A minibinder against a Rogunavirinae VRR-NUC domain-containing protein

The starting design is a three-helix minibinder of 63 residues. It lays its first helix across a largely hydrophobic surface of the target, a VRR-NUC domain-containing protein from Rogunavirinae, with its second helix alongside. The structures and the changes in binding all come from prediction, not measurement.

Target: MVKVFHDKTSTDKAKEVVHQINSIAWVRHNHPEIFAFHVKNEGLKSIGTAMKDKQEGVIKGVSDILLIGPNGFAAIELKRAIKSDSKVSKEQKEFLEKVSETGGYAAICYGFEMFKLAIADYLSNSTNC

Starting design: MSEELDAVFLAMLEQLAREGAEDEIRRELMRRALRAARRHTSSPYVRRLVREYAERFGIDLDQ

Structure prediction before any mutation:
Amino acid sequence: MVKVFHDKTSTDKAKEVVHQINSIAWVRHNHPEIFAFHVKNEGLKSIGTAMKDKQEGVIKGVSDILLIGPNGFAAIELKRAIKSDSKVSKEQKEFLEKVSETGGYAAICYGFEMFKLAIADYLSNSTNC
Amino acid sequence: MSEELDAVFLAMLEQLAREGAEDEIRRELMRRALRAARRHTSSPYVRRLVREYAERFGIDLDQ
Repeated sequence: MVKVFHDKTSTDKAKEVVHQINSIAWVRHNHPEIFAFHVKNEGLKSIGTAMKDKQEGVIKGVSDILLIGPNGFAAIELKRAIKSDSKVSKEQKEFLEKVSETGGYAAICYGFEMFKLAIADYLSNSTNC
Repeated sequence: MSEELDAVFLAMLEQLAREGAEDEIRRELMRRALRAARRHTSSPYVRRLVREYAERFGIDLDQ
């Protein structure tokens, strides 16, 4: 099940990249038991090429933040805090659903404050993979 | 399974290897990532890389 974290009252207009930087820095500082990173499209293209002789495959929908920790693998799609400022693509929803179907944690977070809630929720699930 | 998940696991393993697995917390994180990749992949290429990373970092995947 893909979880959604949204604060309808938010007036935070920060761009997605600000939320991403803050989220990675915060989780790495506050939760050393979690390894979180932002995957860049260039890295995914390079990996896609290595998986095939001649890369043309499009790796779409991969979430902005990936992590591994005490309760397993997670993918978190990070958006701006104000929901109307961005959209979640079909490919992003499909990727998150695939993560959930494999037993991973999948969430959509509208902003850095919602990312922090998602991490708390992730850690509250006691199953180790 | 999907090429997207294979790519994600490889990206994670590459990033963990780049940042290093020198302390016990980082070694456990690498171990968890390797076990997750092994469990979920159907790609012989990914499976081989998991073994190579495990050997490089001296990580026992069977415990």

On helix 1, binder V8, A11 and M12 cover the target's strand residues F37, L66, I68 and F73. Salt bridges flank this core, from binder E4 to target K98 and from binder E19 to target R28. Substitutions are always in the binder, and each variant is compared with the parent, the best design up to that point.

M1S+A11L+A33G ranks better than the starting design and becomes the parent. Binder A11 touches target F37 and V39, whereas leucine keeps F37 and reaches G43, L44 and I47. Positions 1 and 33 make little or no contact either way, so fuller packing at 11 is the likeliest cause, though it is not isolated.

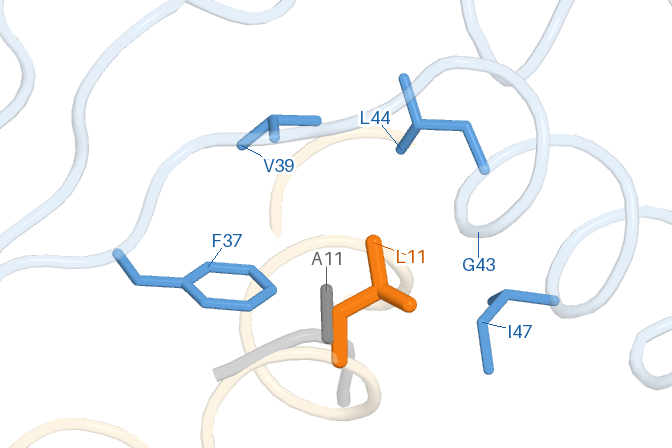
A11L beside target F37, G43, L44 and I47, with the old side chain gray, the new one orange and target residues blue. Throughout, dashed lines are the polar contacts of just the one model drawn; the text counts only contacts that most of the models share.

R32K+R39H+H40L is predicted to bind far worse. On helix 2, binder R32 loses its hydrogen bond to the backbone of target P70, and H40 its hydrogen bonds to target T102, which a leucine side chain cannot make. Binder R39 is marginal to begin with, so the lost polar anchors probably matter more.

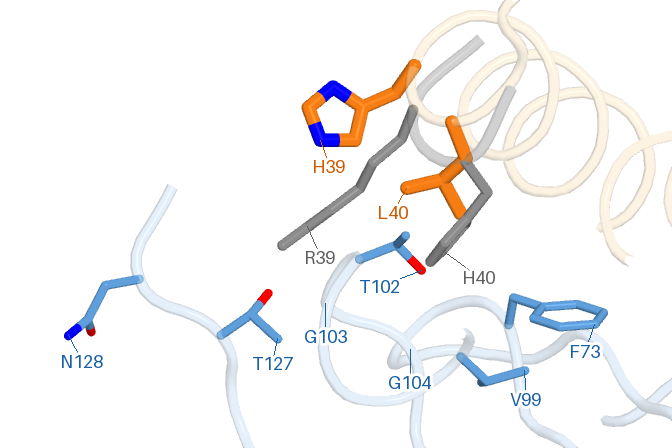
H40L and R39H near target F73, T102 and G103.

L5V+F9L+M12I is expected to be a much stronger binder and is carried forward as the parent. Binder position 5 moves from target F95 and K98 to F73 and T102, position 9 stays on F73, and position 12 goes from F35, I68 and F73 to F37 and I68. Binder E3 also gains a hydrogen bond to the backbone of target K54. Together, these compact aliphatic side chains may seat the helix more snugly on the strands.

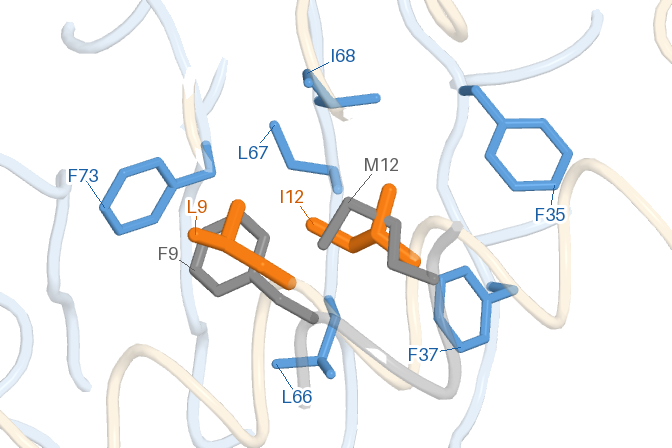
M12I and F9L against target F37, I68 and F73.

E3P+E4A+R26Q ranks far worse than this new parent. Binder P3 lacks the hydrogen bond to target K54, A4 no longer reaches target V58, and Q26 only grazes target F35, against which the arginine rests. Any relief of the repulsion between binder R26 and target R28 apparently fails to compensate.

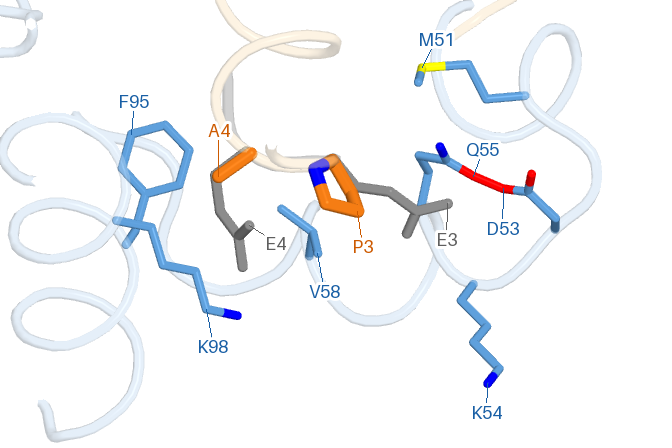
E3P and E4A near target K54, V58, F95 and K98.

V5I+I12W+E19P is predicted to weaken binding sharply. The binder cannot be placed reliably, so its new contacts are unknown. Tryptophan may overfill the space that binder I12 occupies against target F37 and I68, while proline cannot keep the salt bridge to target R28 and may distort helix 1.

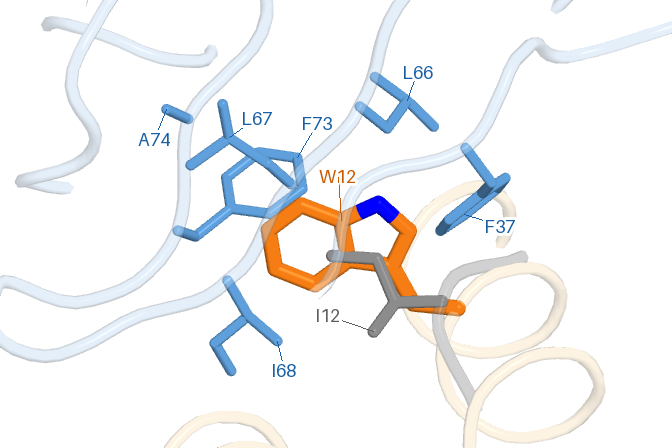
I12W with target F37, L66, I68 and F73.

S2L+A7K+E19F also ranks far worse, with an uncertain binding mode. In the parent, binder S2 is peripheral, A7 lies against target I47 and E19 pairs with target R28. A long, charged lysine plausibly suits the nonpolar I47 poorly, and phenylalanine gives up the ion pair.

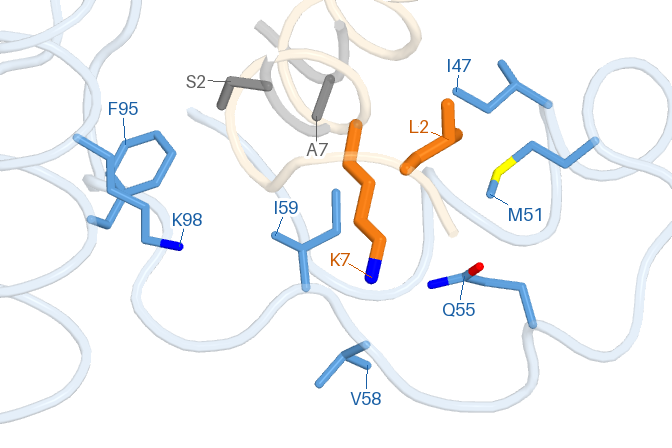
A7K and S2L with target I47, M51, F95 and K98.

V5L+L11A+G33A, which restores three starting residues, is predicted to bind worse. Binder positions 5 and 33 keep their partners. The parent's L11, however, nestles among target F37, V39, G43, I47 and L66, while alanine only brushes F37, I47 and L66. This supports the inference that the pocket needs filling.

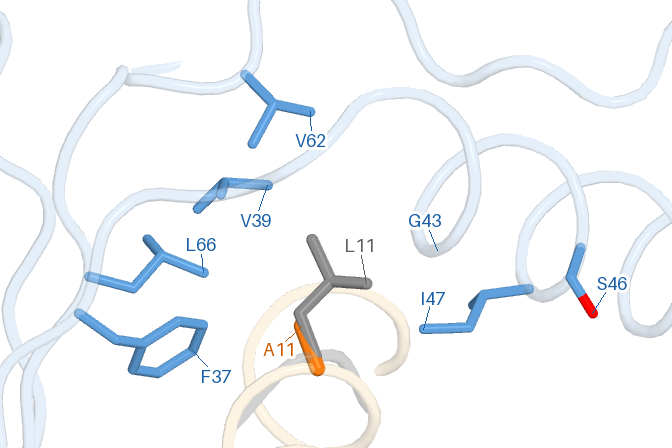
L11A among target F37, V39, G43, I47 and L66.

With E3G+L9R+R32L, the design is expected to be a far weaker binder. Binder G3 and L32 forfeit the hydrogen bonds to the backbones of target K54 and P70. Binder R9 gains hydrogen bonds to target T102, but V5 loses its hold on T102 and F73, so the new bonds may come at the cost of nonpolar packing.

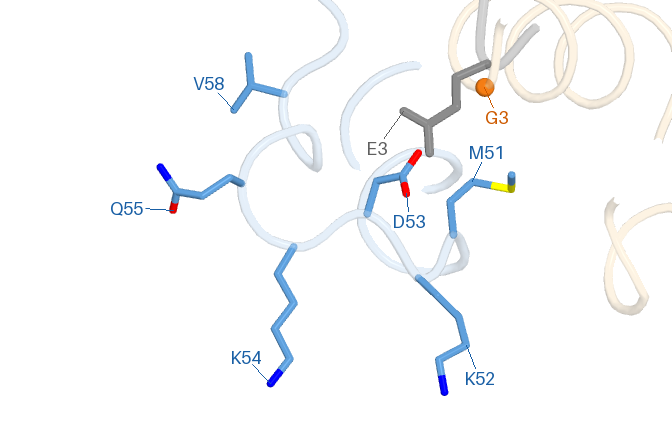
E3G beside target M51, D53 and K54.

V5Y+L16Y+R32L ranks much worse, and no dependable arrangement of the complex emerges. Tyrosine may be too bulky where binder V5 meets target F73 and T102, or where L16 meets target F35. Leucine at 32 also cannot supply the arginine's hydrogen bond to target P70.

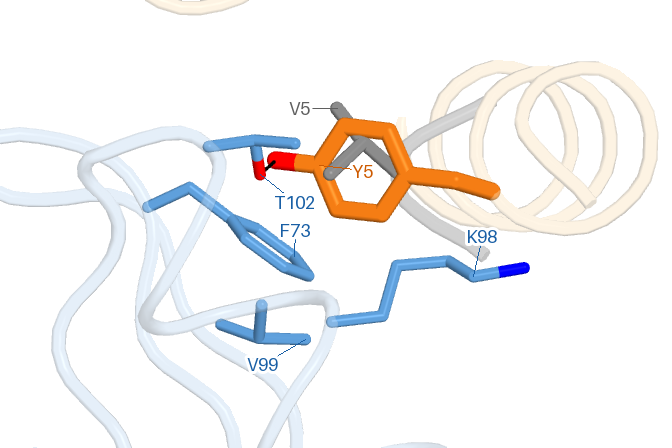
V5Y near target F73, K98, V99 and T102.

E4D+L16K+R26E is predicted to weaken binding greatly, leaving the binder's position in doubt. Aspartate shortens the side chain that reaches target V58, F95 and K98, and lysine puts a charge beside target F35. Glutamate at binder position 26 could in principle attract target R28, but it does not rescue this combination.

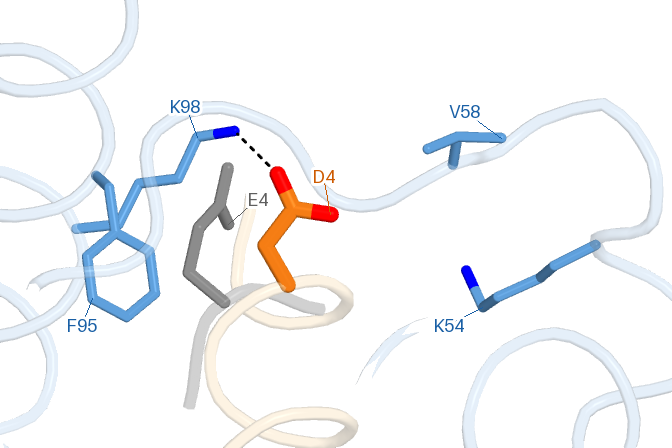
E4D near target V58, F95 and K98.

L11K+I12M+G33A is predicted to bind far worse, and the binder shifts on the target. Binder K11 touches only target F37 and L44, abandoning most of the leucine's pocket, probably because its charge is ill suited there. Binder M12 adds target L67 and F73 to the isoleucine's partners, a reminder that wider contact at one position need not make a better design.

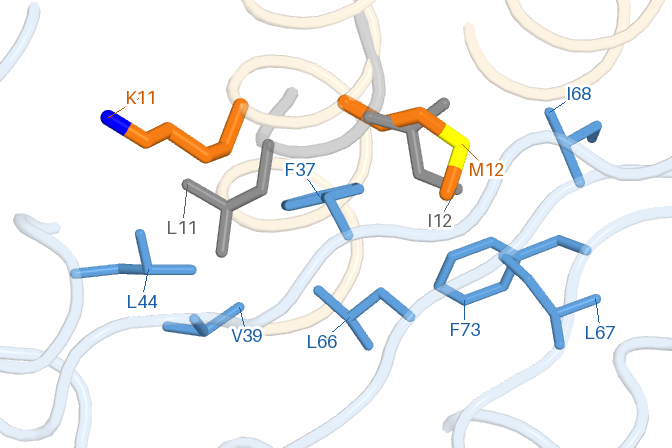
I12M and L11K with target F37, L44, I68 and F73.

E3R+L11M+L16V likewise ranks far worse. Binder R3 hydrogen-bonds to the backbone of target E56 instead of K54, and V16 stays on target F35. Binder M11 keeps target I47 and L66 but trades F37, V39 and G43 for L44 and V62, which suggests that shape matters here as well as hydrophobicity.

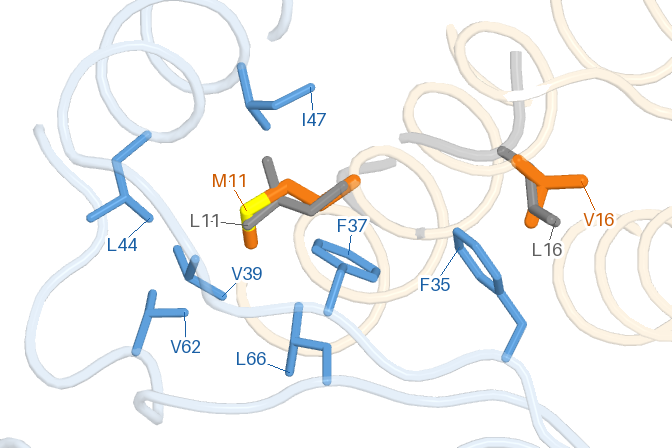
L11M and L16V with target F35, F37, L44, I47 and L66.

V8E+L10Q+L11E is expected to be a much weaker binder and yields no trustworthy placement. The parent's V8 sits on target L66, F73 and F95, near the pocket holding binder L11, while L10 touches target S46. Burying carboxylates at 8 and 11 would strip them of water without offering a countercharge, a likely reason for the drop.

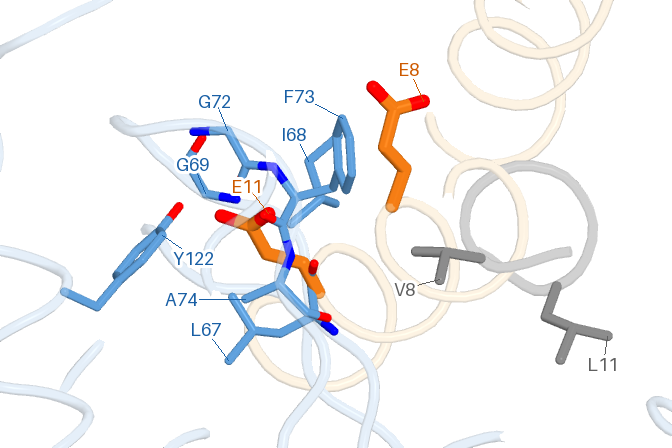
L11E and V8E, with the variant laid onto the parent's pose, near target L67, I68 and F73.

E3P+E4A+E55R ranks about the same, and the parent is kept. Binder P3 touches target K54 without the hydrogen bond, A4 retains target F95 and K98, and position 55 has no lasting contact before or after. Since E3P+E4A is tolerated here, R26Q becomes the main suspect in the earlier variant containing that pair, unless E55R compensates in some unseen way.

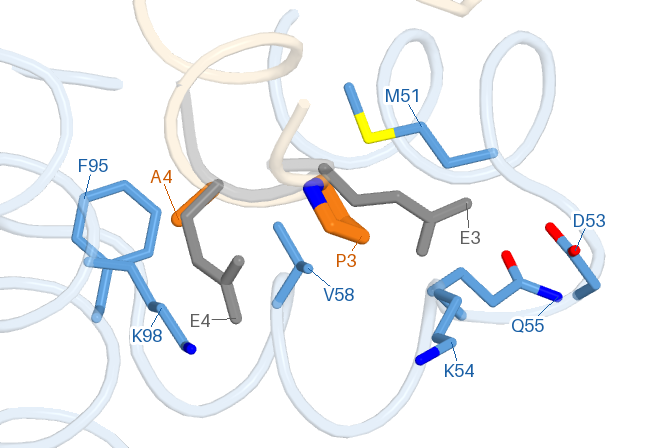
E3P and E4A beside target M51, K54, F95 and K98.

For D6L+E14F+L16F, predicted binding is far weaker and the docking is unresolved. The parent's D6 touches target M51, E14 hydrogen-bonds to target S46, and L16 lies on target F35. Phenylalanine cannot make that hydrogen bond and may crowd F35, but the effects cannot be separated.

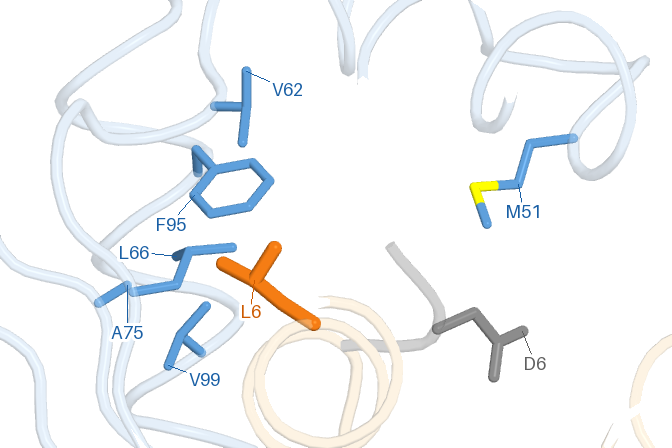
D6L, with the variant laid onto the parent's pose, and target M51, V62, L66 and F95.

S2N+L13M+R26N is predicted to bind much worse. Binder N2 gains contact with target K98, and position 13 stays off the interface. Binder N26, like the earlier glutamine, all but loses target F35, again hinting that arginine's long side chain is useful despite the positive charge of target R28 nearby.

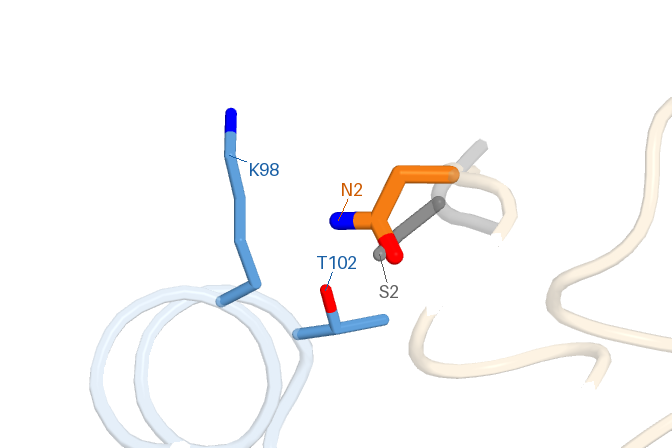
S2N near target K98 and T102.

E4H+I25L+R32D ranks worse. Binder H4 keeps the glutamate's partners, and L25 adds target E33 to P32. Binder D32 loses the hydrogen bond to the backbone of target P70, a plausible cause because aspartate is short and cannot donate to a carbonyl, although some helix 1 contacts also loosen.

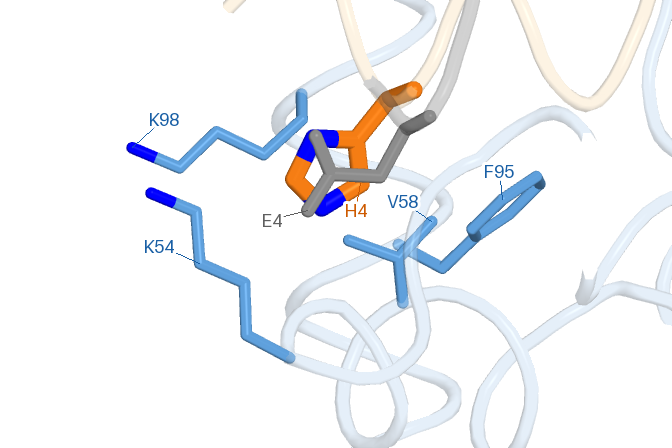
E4H against target V58, F95 and K98.

E3D+L11W+Y45P is predicted to weaken binding substantially. Binder D3 gains a salt bridge to target K54 and W11 still touches target F37, I47 and L66, but the binder moves, perhaps to accommodate the large ring. In helix 3, P45 loses the tyrosine's contacts with target T49 and A50.

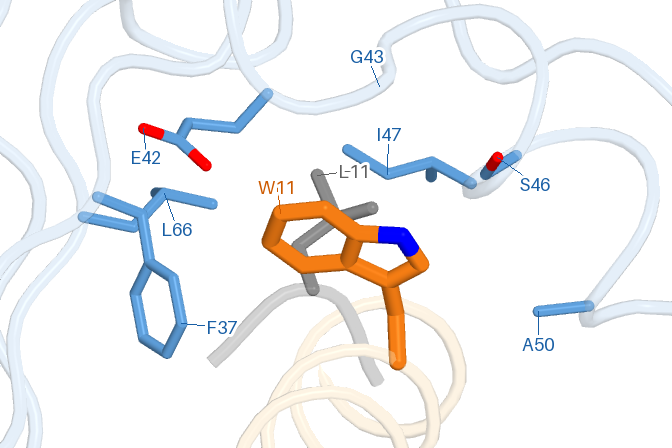
L11W among target F37, G43, S46, I47 and L66.

The best design overall combines M1S+A11L+A33G with L5V+F9L+M12I. It ranks far better than the starting design, and its interface is predicted with confidence.

Final design: SSEEVDAVLLLILEQLAREGAEDEIRRELMRRGLRAARRHTSSPYVRRLVREYAERFGIDLDQ

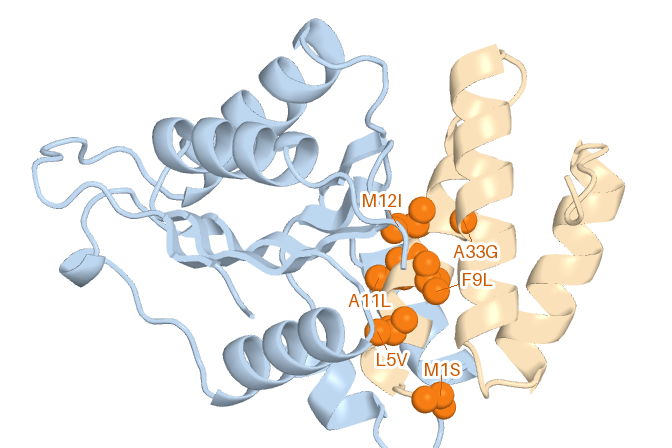
The final complex, with the target pale blue, the binder pale orange and side chains that differ from the start as orange spheres.

The predictions favor a first helix with a compact, aliphatic face, although the grouped substitutions make each position's preference an inference. Binder L11 fills the pocket lined by target F37, V39, I47 and L66, binder I12 covers target F37 and I68, and binder V5, V8 and L9 surround target F73. At the rim, the favored design keeps binder L16 and R26 on target F35, binder E19 paired with target R28, and binder R32 bonded to the backbone of target P70. Binder positions 3 and 4 appear more forgiving. The predictions disfavor charges on the hydrophobic face, large aromatics at binder positions 5, 11, 12 and 16, an underfilled pocket at 11, and shorter replacements for the arginines at 26 and 32.